The target was a pentatricopeptide repeat-containing protein from Sesamum, possibly a single domain of it. The binder, a nanobody, sat against a site made of helices and adjoining loops near the C-terminal end. All structures here were computed, and every verdict on binding is a prediction drawn from those models.

Target: MSSPKNLNTAAARILHLLATRCETPSHLHQILAQLLIQNLRSDTTVAHRFITACHSLNLLSSAAFPLYINNLTTPHTFVCNTLLKAFSHSSAPQKSPIIYSYMHRNAISVNNYSFPFVLKALADLKLVKEGTNVPLELVA

Starting nanobody: QVQLVESGGGLVQAGGSLRLSCAASGFTGPILAMAWYRQAPGKEREWVAAIIVRTGYTKYADSVKGRFTISRDNAKNTVYLQMNSLKPEDTAVYYCYVLSRNSYWGQGTQVTVSA

Backbone model:
Amino acid sequence: MSSPKNLNTAAARILHLLATRCETPSHLHQILAQLLIQNLRSDTTVAHRFITACHSLNLLSSAAFPLYINNLTTPHTFVCNTLLKAFSHSSAPQKSPIIYSYMHRNAISVNNYSFPFVLKALADLKLVKEGTNVPLELVA
Amino acid sequence: QVQLVESGGGLVQAGGSLRLSCAASGFTGPILAMAWYRQAPGKEREWVAAIIVRTGYTKYADSVKGRFTISRDNAKNTVYLQMNSLKPEDTAVYYCYVLSRNSYWGQGTQVTVSA
């Protein structure tokens, strides 16, 4: 039937859910499903709030990283920097050097916002006593 | 084959200076960042300093600020650690780290600072 066509609120609805109704991993996975159905992966505001929610729920490595750091699509610099920041302040700081290398490999522009987070992550790396090479095994 | 070769370690009296070098070779991709870590006997390896190759932007652990300087040679894939005003607590094996396509660690060079 005829409906108002003057508003598209899919992104606004997802942002509302992330802000008000994302308290558990189950809530986050439901929102992730909607994000994918609505093709909002590339929306930088949605990405920022989704990554922030993943950080709060300790889902950065299991949900945020595979969603954005892969060989299917390349995220905008802002999304990569959001991930660099989030991982540098997490229990998995080794992901930030991996994301920085991924940005370079995929010709994603790096800016002055990127460098402090990479350096913080390097400062916080949990060390390997054997001095082994740590592979940057990305989805790509 | 990627190689990281540290050198410049040794025995020095407190207050002295040493310059560590790490020569990086065999990389097929660009070197993006370089760093130094150290490990004293019975302790966990700790970060000392890092440099972003593209910009020269640096960061230091609080324990070495003002005494140590990380730098690199523009013409070579070599990173340096100038260590001044050395203290006995700086005694450790110093490891080079390089970020390229992967993370790479050197085998380490011993620095011993005697009282």
């Amino acid at each position: 039937m005829s409906s108002p066509k003057n508003l598209n609120t899919a992104a606004a609805r997802i942002l509302h859910l992330l802000a008000t109704r994302c308290e558990t991993p189950s809530h986050l996975h439901q929102i992730l499903a909607q994000l994918l159905i609505q093709n909002l992966r590339s929306d930088t505001t949605v990405a920022h709030r989704f990554i922030t929610a993943c950080h709060s729920l300790n889902l950065l490595s299991s949900a945020a990283f595979p969603l954005y750091i892969n060989n299917l699509t390349t995220p905008h610099t802002f999304v990569c920097n959001t991930l660099l920041k989030a991982f540098s302040h997490s229990s998995a700081p080794q992901k930030s050097p991996i994301i920085y290398s991924y940005m370079h490999r995929n010709a994603i522009s790096v800016n002055n916002y990127s460098f402090p987070f990479v350096l913080k992550a390097l400062a916080d790396l949990k060390l390997v006593k054997e001095g082994t090479n740590v592979p940057l095994e990305l989805v790509a | 084959q990627v190689q990281l070769v540290e050198s410049g370690g040794g025995l020095v009296q407190a207050g002295g200076s040493l310059r560590l070098s790490c020569a990086a070779s065999g990389f097929t991709g660009p070197i993006l960042a370089m760093a130094w870590y150290r490990q004293a006997p019975g302790k966990e390896r700790e970060w000392v300093a890092a440099i972003i190759v593209r910009t020269g932007y640096t960061k230091y652990a609080d324990s070495v600020k003002g005494r140590f300087t990380i730098s690199r040679d523009n013409a070579k894939n070599t990173v340096y650690l100038q260590m001044n005003s050395l203290k006995p607590e700086d005694t450790a094996v110093y490891y080079c780290y390089v970020l390229s396509r992967n993370s790479y660690w050197g085998q380490g060079t011993q620095v011993t600072v005697s009282a």

Numbering runs sequentially along each chain, not by an antibody scheme. Edited residues are always the nanobody's.

## Step 1: Tyr57→Asp/Ser103→Glu

Tyr57 in CDR2 rested on target Phe115, Pro116 and Leu119, while Ser103 in CDR3 grazed target Val134 and Leu136. The variant ranked far worse than the start, with no reliable pose. Both edits put acids beside hydrophobic residues, probably at a desolvation cost.

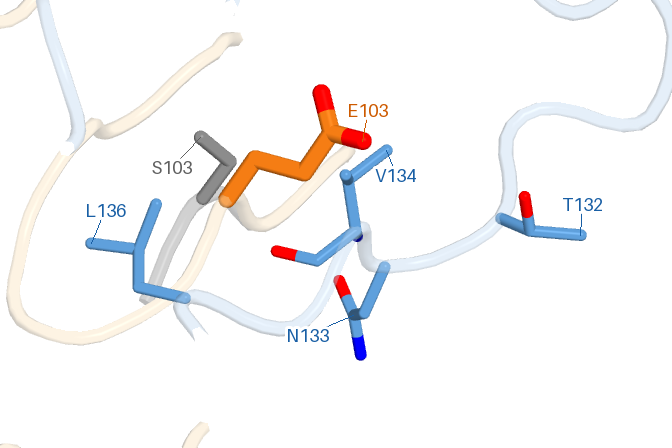
Ser103→Glu overlaid on the baseline pose near target Val134 and Leu136, with the old side chain gray, the new one orange and target residues blue. Dashes in these pictures mark polar contacts in a single prediction; the description keeps to bonds found in a majority of the models.

## Step 2: Tyr97→Lys/Ser103→Tyr

Tyr97 in CDR3 lay against target Leu122, and Ser103 was at the edge of the contact. Binding was predicted to weaken sharply, and the model found no convincing complex. A charge against leucine or crowding at 103 could be responsible.

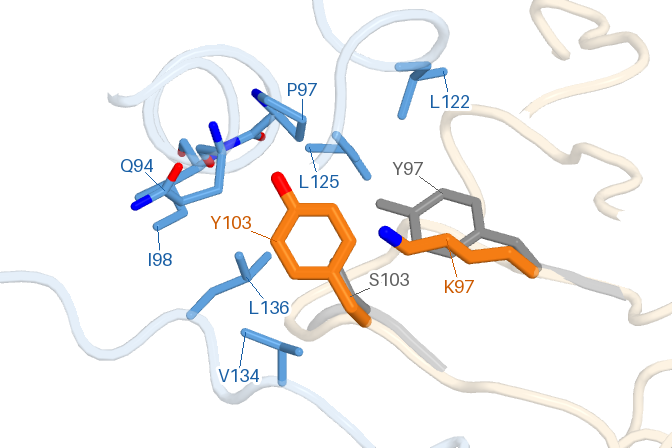
Tyr97→Lys/Ser103→Tyr on the baseline pose, near target Leu122, Val134 and Leu136.

## Step 3: Lys59→Arg/Leu99→Arg

Lys59 in CDR2 touched target Leu119, and Leu99 in CDR3 touched target Pro97. This pair ranked far worse, leaving the pose uncertain. Lys59→Arg conserved charge, so the arginine introduced beside proline seemed the likelier problem.

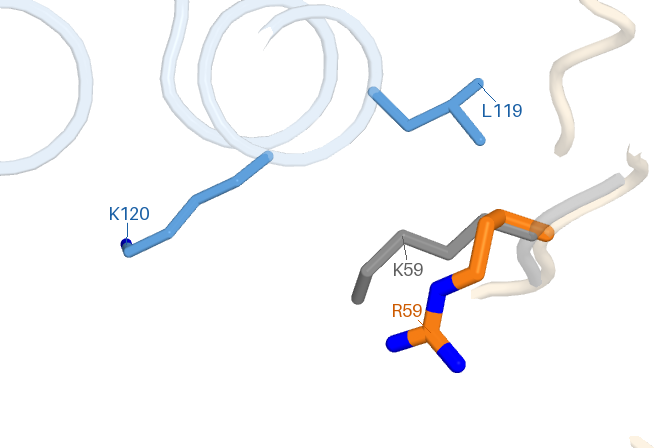
Lys59→Arg on the baseline pose, beside target Leu119 and Lys120.

## Step 4: Leu32→Ile/Thr55→Gly

Leu32 in CDR1 nestled against target Tyr100, Ser101 and His104, and Thr55 in CDR2 met target Phe115. The ranking hardly moved, so the baseline stayed. Ile32 kept all three partners while Gly55 made no lasting contact, suggesting that the threonine contributed little.

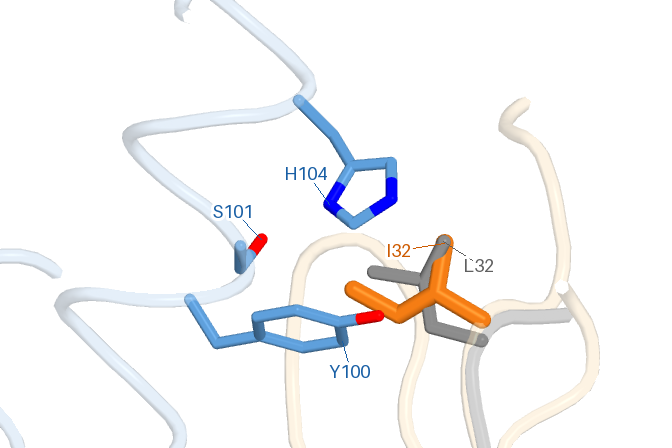
Leu32→Ile against target Tyr100, Ser101 and His104.

## Step 5: Leu32→Tyr/Thr55→Trp

The same two residues, facing the target's Tyr100 helix and Phe115 respectively, became aromatics. Predicted binding weakened greatly, and no dependable pose emerged. One or both rings may have been too large.

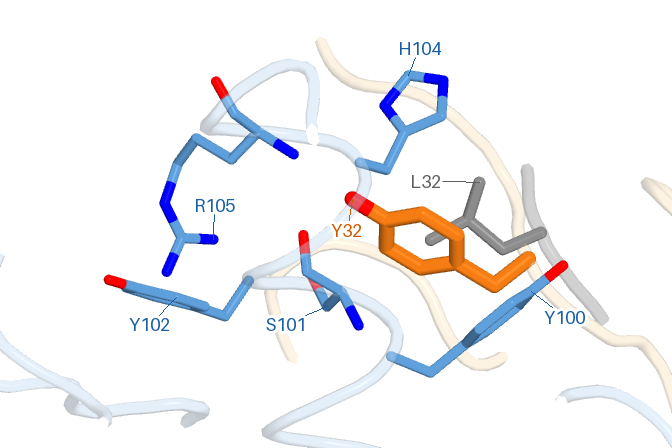
Leu32→Tyr on the baseline pose, near target Tyr100, Ser101 and His104.

## Step 6: Leu32→Ile/Tyr57→Glu

Leu32 lay on the target's Tyr100 helix, and Tyr57 covered target Phe115, Pro116 and Leu119. The result ranked far worse and could not be placed with confidence. Since Ile32 had been tolerated in step 4, the likely cause was an acid replacing the ring on that hydrophobic patch.

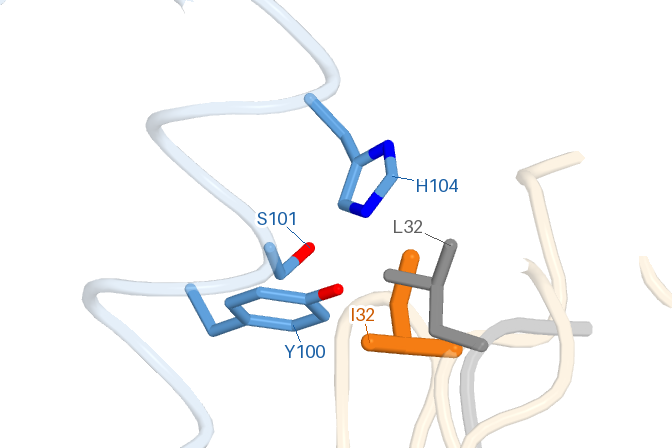
Leu32→Ile beside target Tyr100, Ser101 and His104.

## Step 7: Ser103→Gly/Tyr104→Met

Ser103 only brushed target Val134 and Leu136, and its CDR3 neighbor Tyr104 had no consistent partner. The change was predicted to weaken binding severely, with no trustworthy pose. Such sparse contacts did not explain this, though the loop's shape may have suffered.

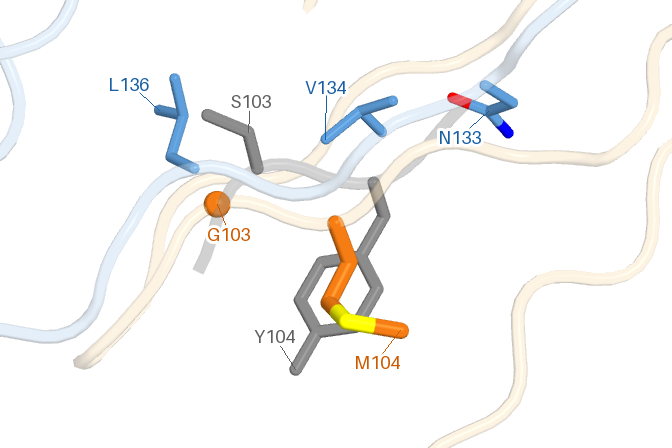
Ser103→Gly/Tyr104→Met near target Asn133, Val134 and Leu136.

## Step 8: Tyr97→Phe/Arg101→Tyr

Tyr97 leaned on target Leu122, while Arg101 in CDR3 skimmed target Ser101, Arg105 and Leu136. This variant ranked better and became the baseline. Phe97 kept Leu122, and Tyr101 settled against target His104 and Arg105. Replacing a positive charge near Arg105 with a ring plausibly helped, though the edits were not separated.

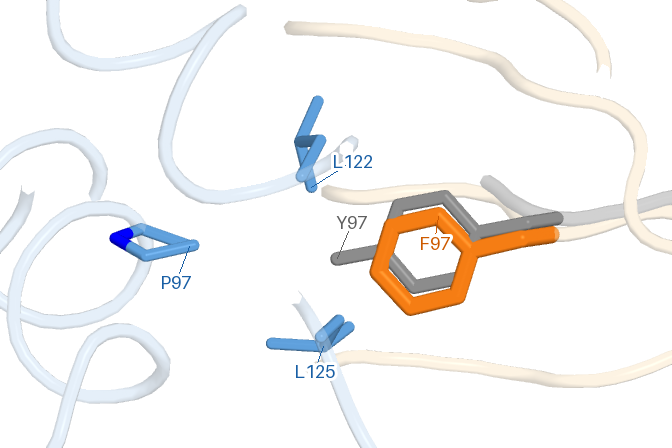
Tyr97→Phe among target Pro97, Leu122 and Leu125.

## Step 9: Ile51→Lys/Thr55→His

In CDR2, Ile51 scarcely reached target Leu119, and Thr55 sat on target Phe115. Binding was predicted to strengthen, and both edits were carried forward. Lys51 remained peripheral, and His55 kept Phe115. Nanobody Ala50 gained target Leu122, while Tyr57 traded target Pro116 and Leu119 for a hydrogen bond to target Asn112. Ring contact at 55 or a resettled loop could explain the gain.

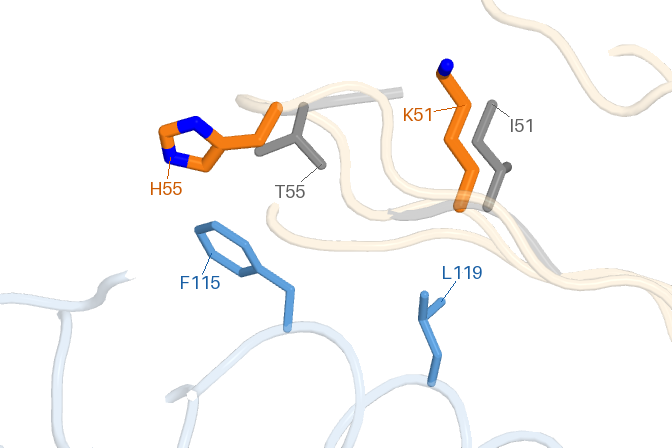
Ile51→Lys/Thr55→His near target Phe115 and Leu119.

## Step 10: Leu32→Ile/Tyr101→Arg

Leu32 held its usual three partners. Tyr101 lay on target His104 and Arg105, its backbone hydrogen-bonded to the latter. The pair ranked worse and was dropped. Ile32 preserved its contacts, but Arg101 lost His104 and the hydrogen bond while bringing like charge close to Arg105, the probable source of the penalty.

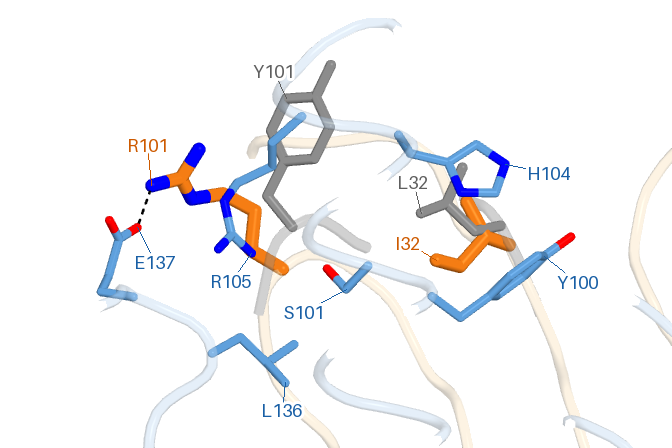
Leu32→Ile/Tyr101→Arg near target Tyr100, His104 and Arg105.

## Step 11: Thr58→Phe/Leu99→Thr

Thr58 in CDR2 grazed target Leu119, and Leu99 rested on target Pro97. Predicted binding was essentially unchanged, and the baseline stood. Both new side chains made only glancing contact. Nanobody Tyr57 regained target Pro116 and Phe97 reached target Leu125, while Lys59 lost target Leu119, so gains and losses may have canceled.

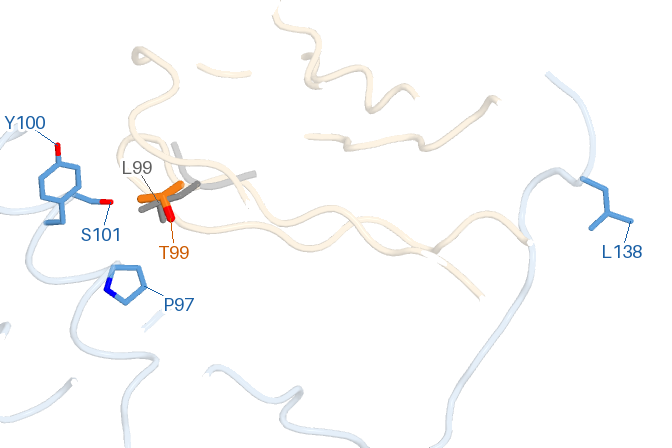
Leu99→Thr near target Pro97 and Ser101.

## Step 12: Leu32→Thr/Ser103→Ala

Leu32 contacted target Tyr100, Ser101 and His104, whereas Ser103 just reached target Leu136. The variant ranked far worse. Ala103 pressed against Leu136, but Thr32 lost Ser101, and nanobody Tyr101 slipped off His104. A smaller, more polar residue at 32 may have loosened this cluster, although Ala103 could share the blame.

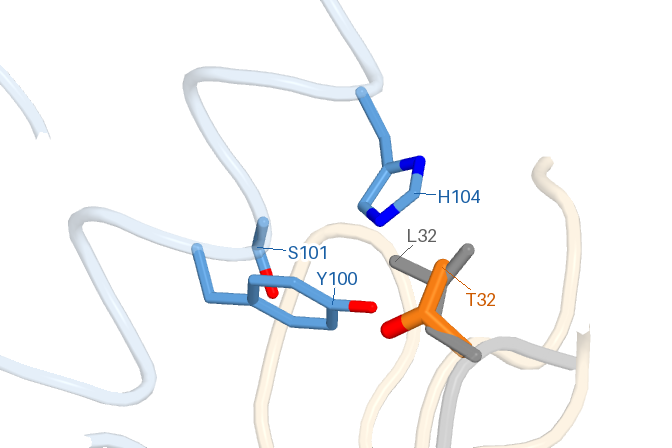
Leu32→Thr facing target Tyr100, Ser101 and His104.

## Step 13: Tyr57→Trp/Tyr101→Leu

Tyr57 hydrogen-bonded to target Asn112 and touched Phe115, while Tyr101 engaged target His104 and Arg105. The design ranked about level and was not kept. Trp57 spread across target Asn112, Phe115, Pro116 and Leu119, but Leu101 made only faint contacts. A gain in CDR2 may have offset a loss in CDR3.

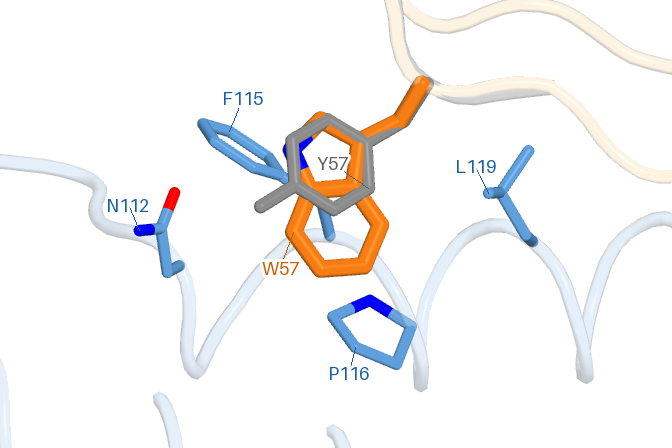
Tyr57→Trp over target Asn112, Phe115, Pro116 and Leu119.

## Step 14: Val53→Ala/Tyr57→Trp

Val53 in CDR2 had no regular target contact, and Tyr57 met target Asn112 and Phe115. These edits were predicted to strengthen binding and formed the new baseline. Ala53 stayed clear of the target, while Trp57 covered the same patch as in step 13, now with nanobody Tyr101 intact. The broader ring was the likely benefit, though an indirect effect of Ala53 remained possible.

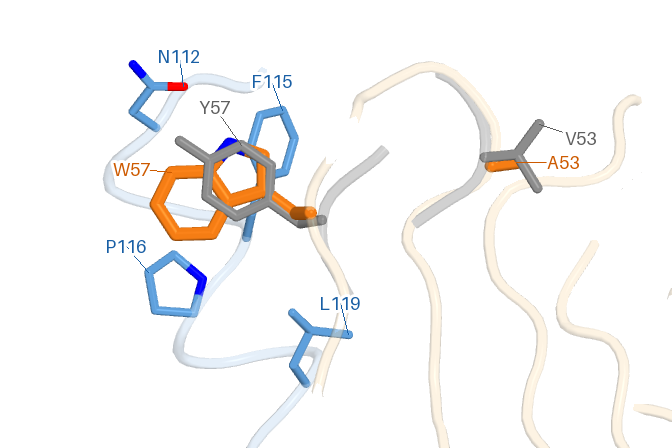
Val53→Ala/Tyr57→Trp near target Asn112, Phe115, Pro116 and Leu119.

## Step 15: Lys51→Arg/Phe97→Tyr

Lys51 lightly touched target Leu119, and Phe97 sat against target Leu122. The ranking was much the same, so neither edit was adopted. Both positions kept their contacts, although nanobody Trp57 lost Leu119. The hydroxyl at 97 apparently mattered little, hinting that step 8 owed more to Tyr101.

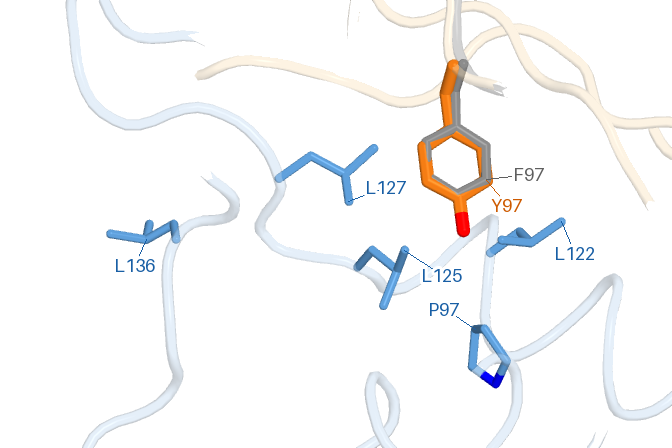
Phe97→Tyr among target Pro97, Leu122 and Leu125.

## What the target wants

The best design came from step 14. It carried Ile51→Lys/Val53→Ala/Thr55→His/Tyr57→Trp/Tyr97→Phe/Arg101→Tyr and ranked far better than the start, with a confidently modeled interface.

Final nanobody: QVQLVESGGGLVQAGGSLRLSCAASGFTGPILAMAWYRQAPGKEREWVAAKIARHGWTKYADSVKGRFTISRDNAKNTVYLQMNSLKPEDTAVYYCFVLSYNSYWGQGTQVTVSA

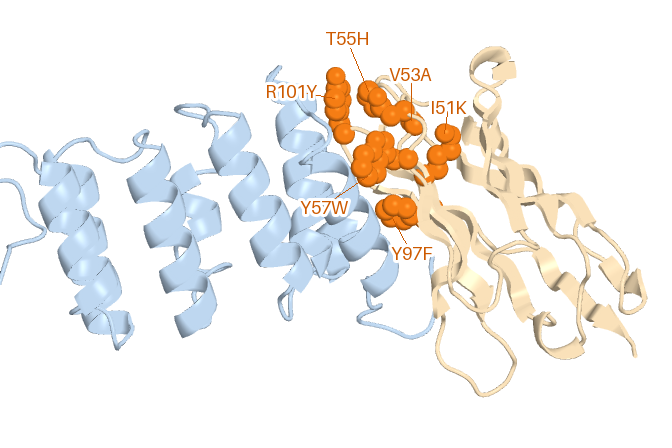
The final complex, with the target pale blue, the nanobody pale orange and side chains differing from the start as orange spheres.

The predictions favored hydrophobic and aromatic coverage. Target Phe115, Pro116 and Leu119 suited a broad ring at nanobody position 57, ideally tryptophan, flanked by Ile52 and His55. Target Tyr100, Ser101, His104 and Arg105 suited leucine or isoleucine at 32 and tyrosine at 101. Target Leu122 accepted phenylalanine or tyrosine at 97. Nanobody framework residues Tyr37, Arg45, Trp47 and Trp105 gripped the target from Leu122 to Leu127, but were never varied.

The models argued against acids at nanobody position 57 and arginine at 101. Less certainly, since edits came in pairs, they disfavored positive charge at 97 or 99, tyrosine or threonine at 32, tryptophan at 55 and any of the tested replacements for Ser103.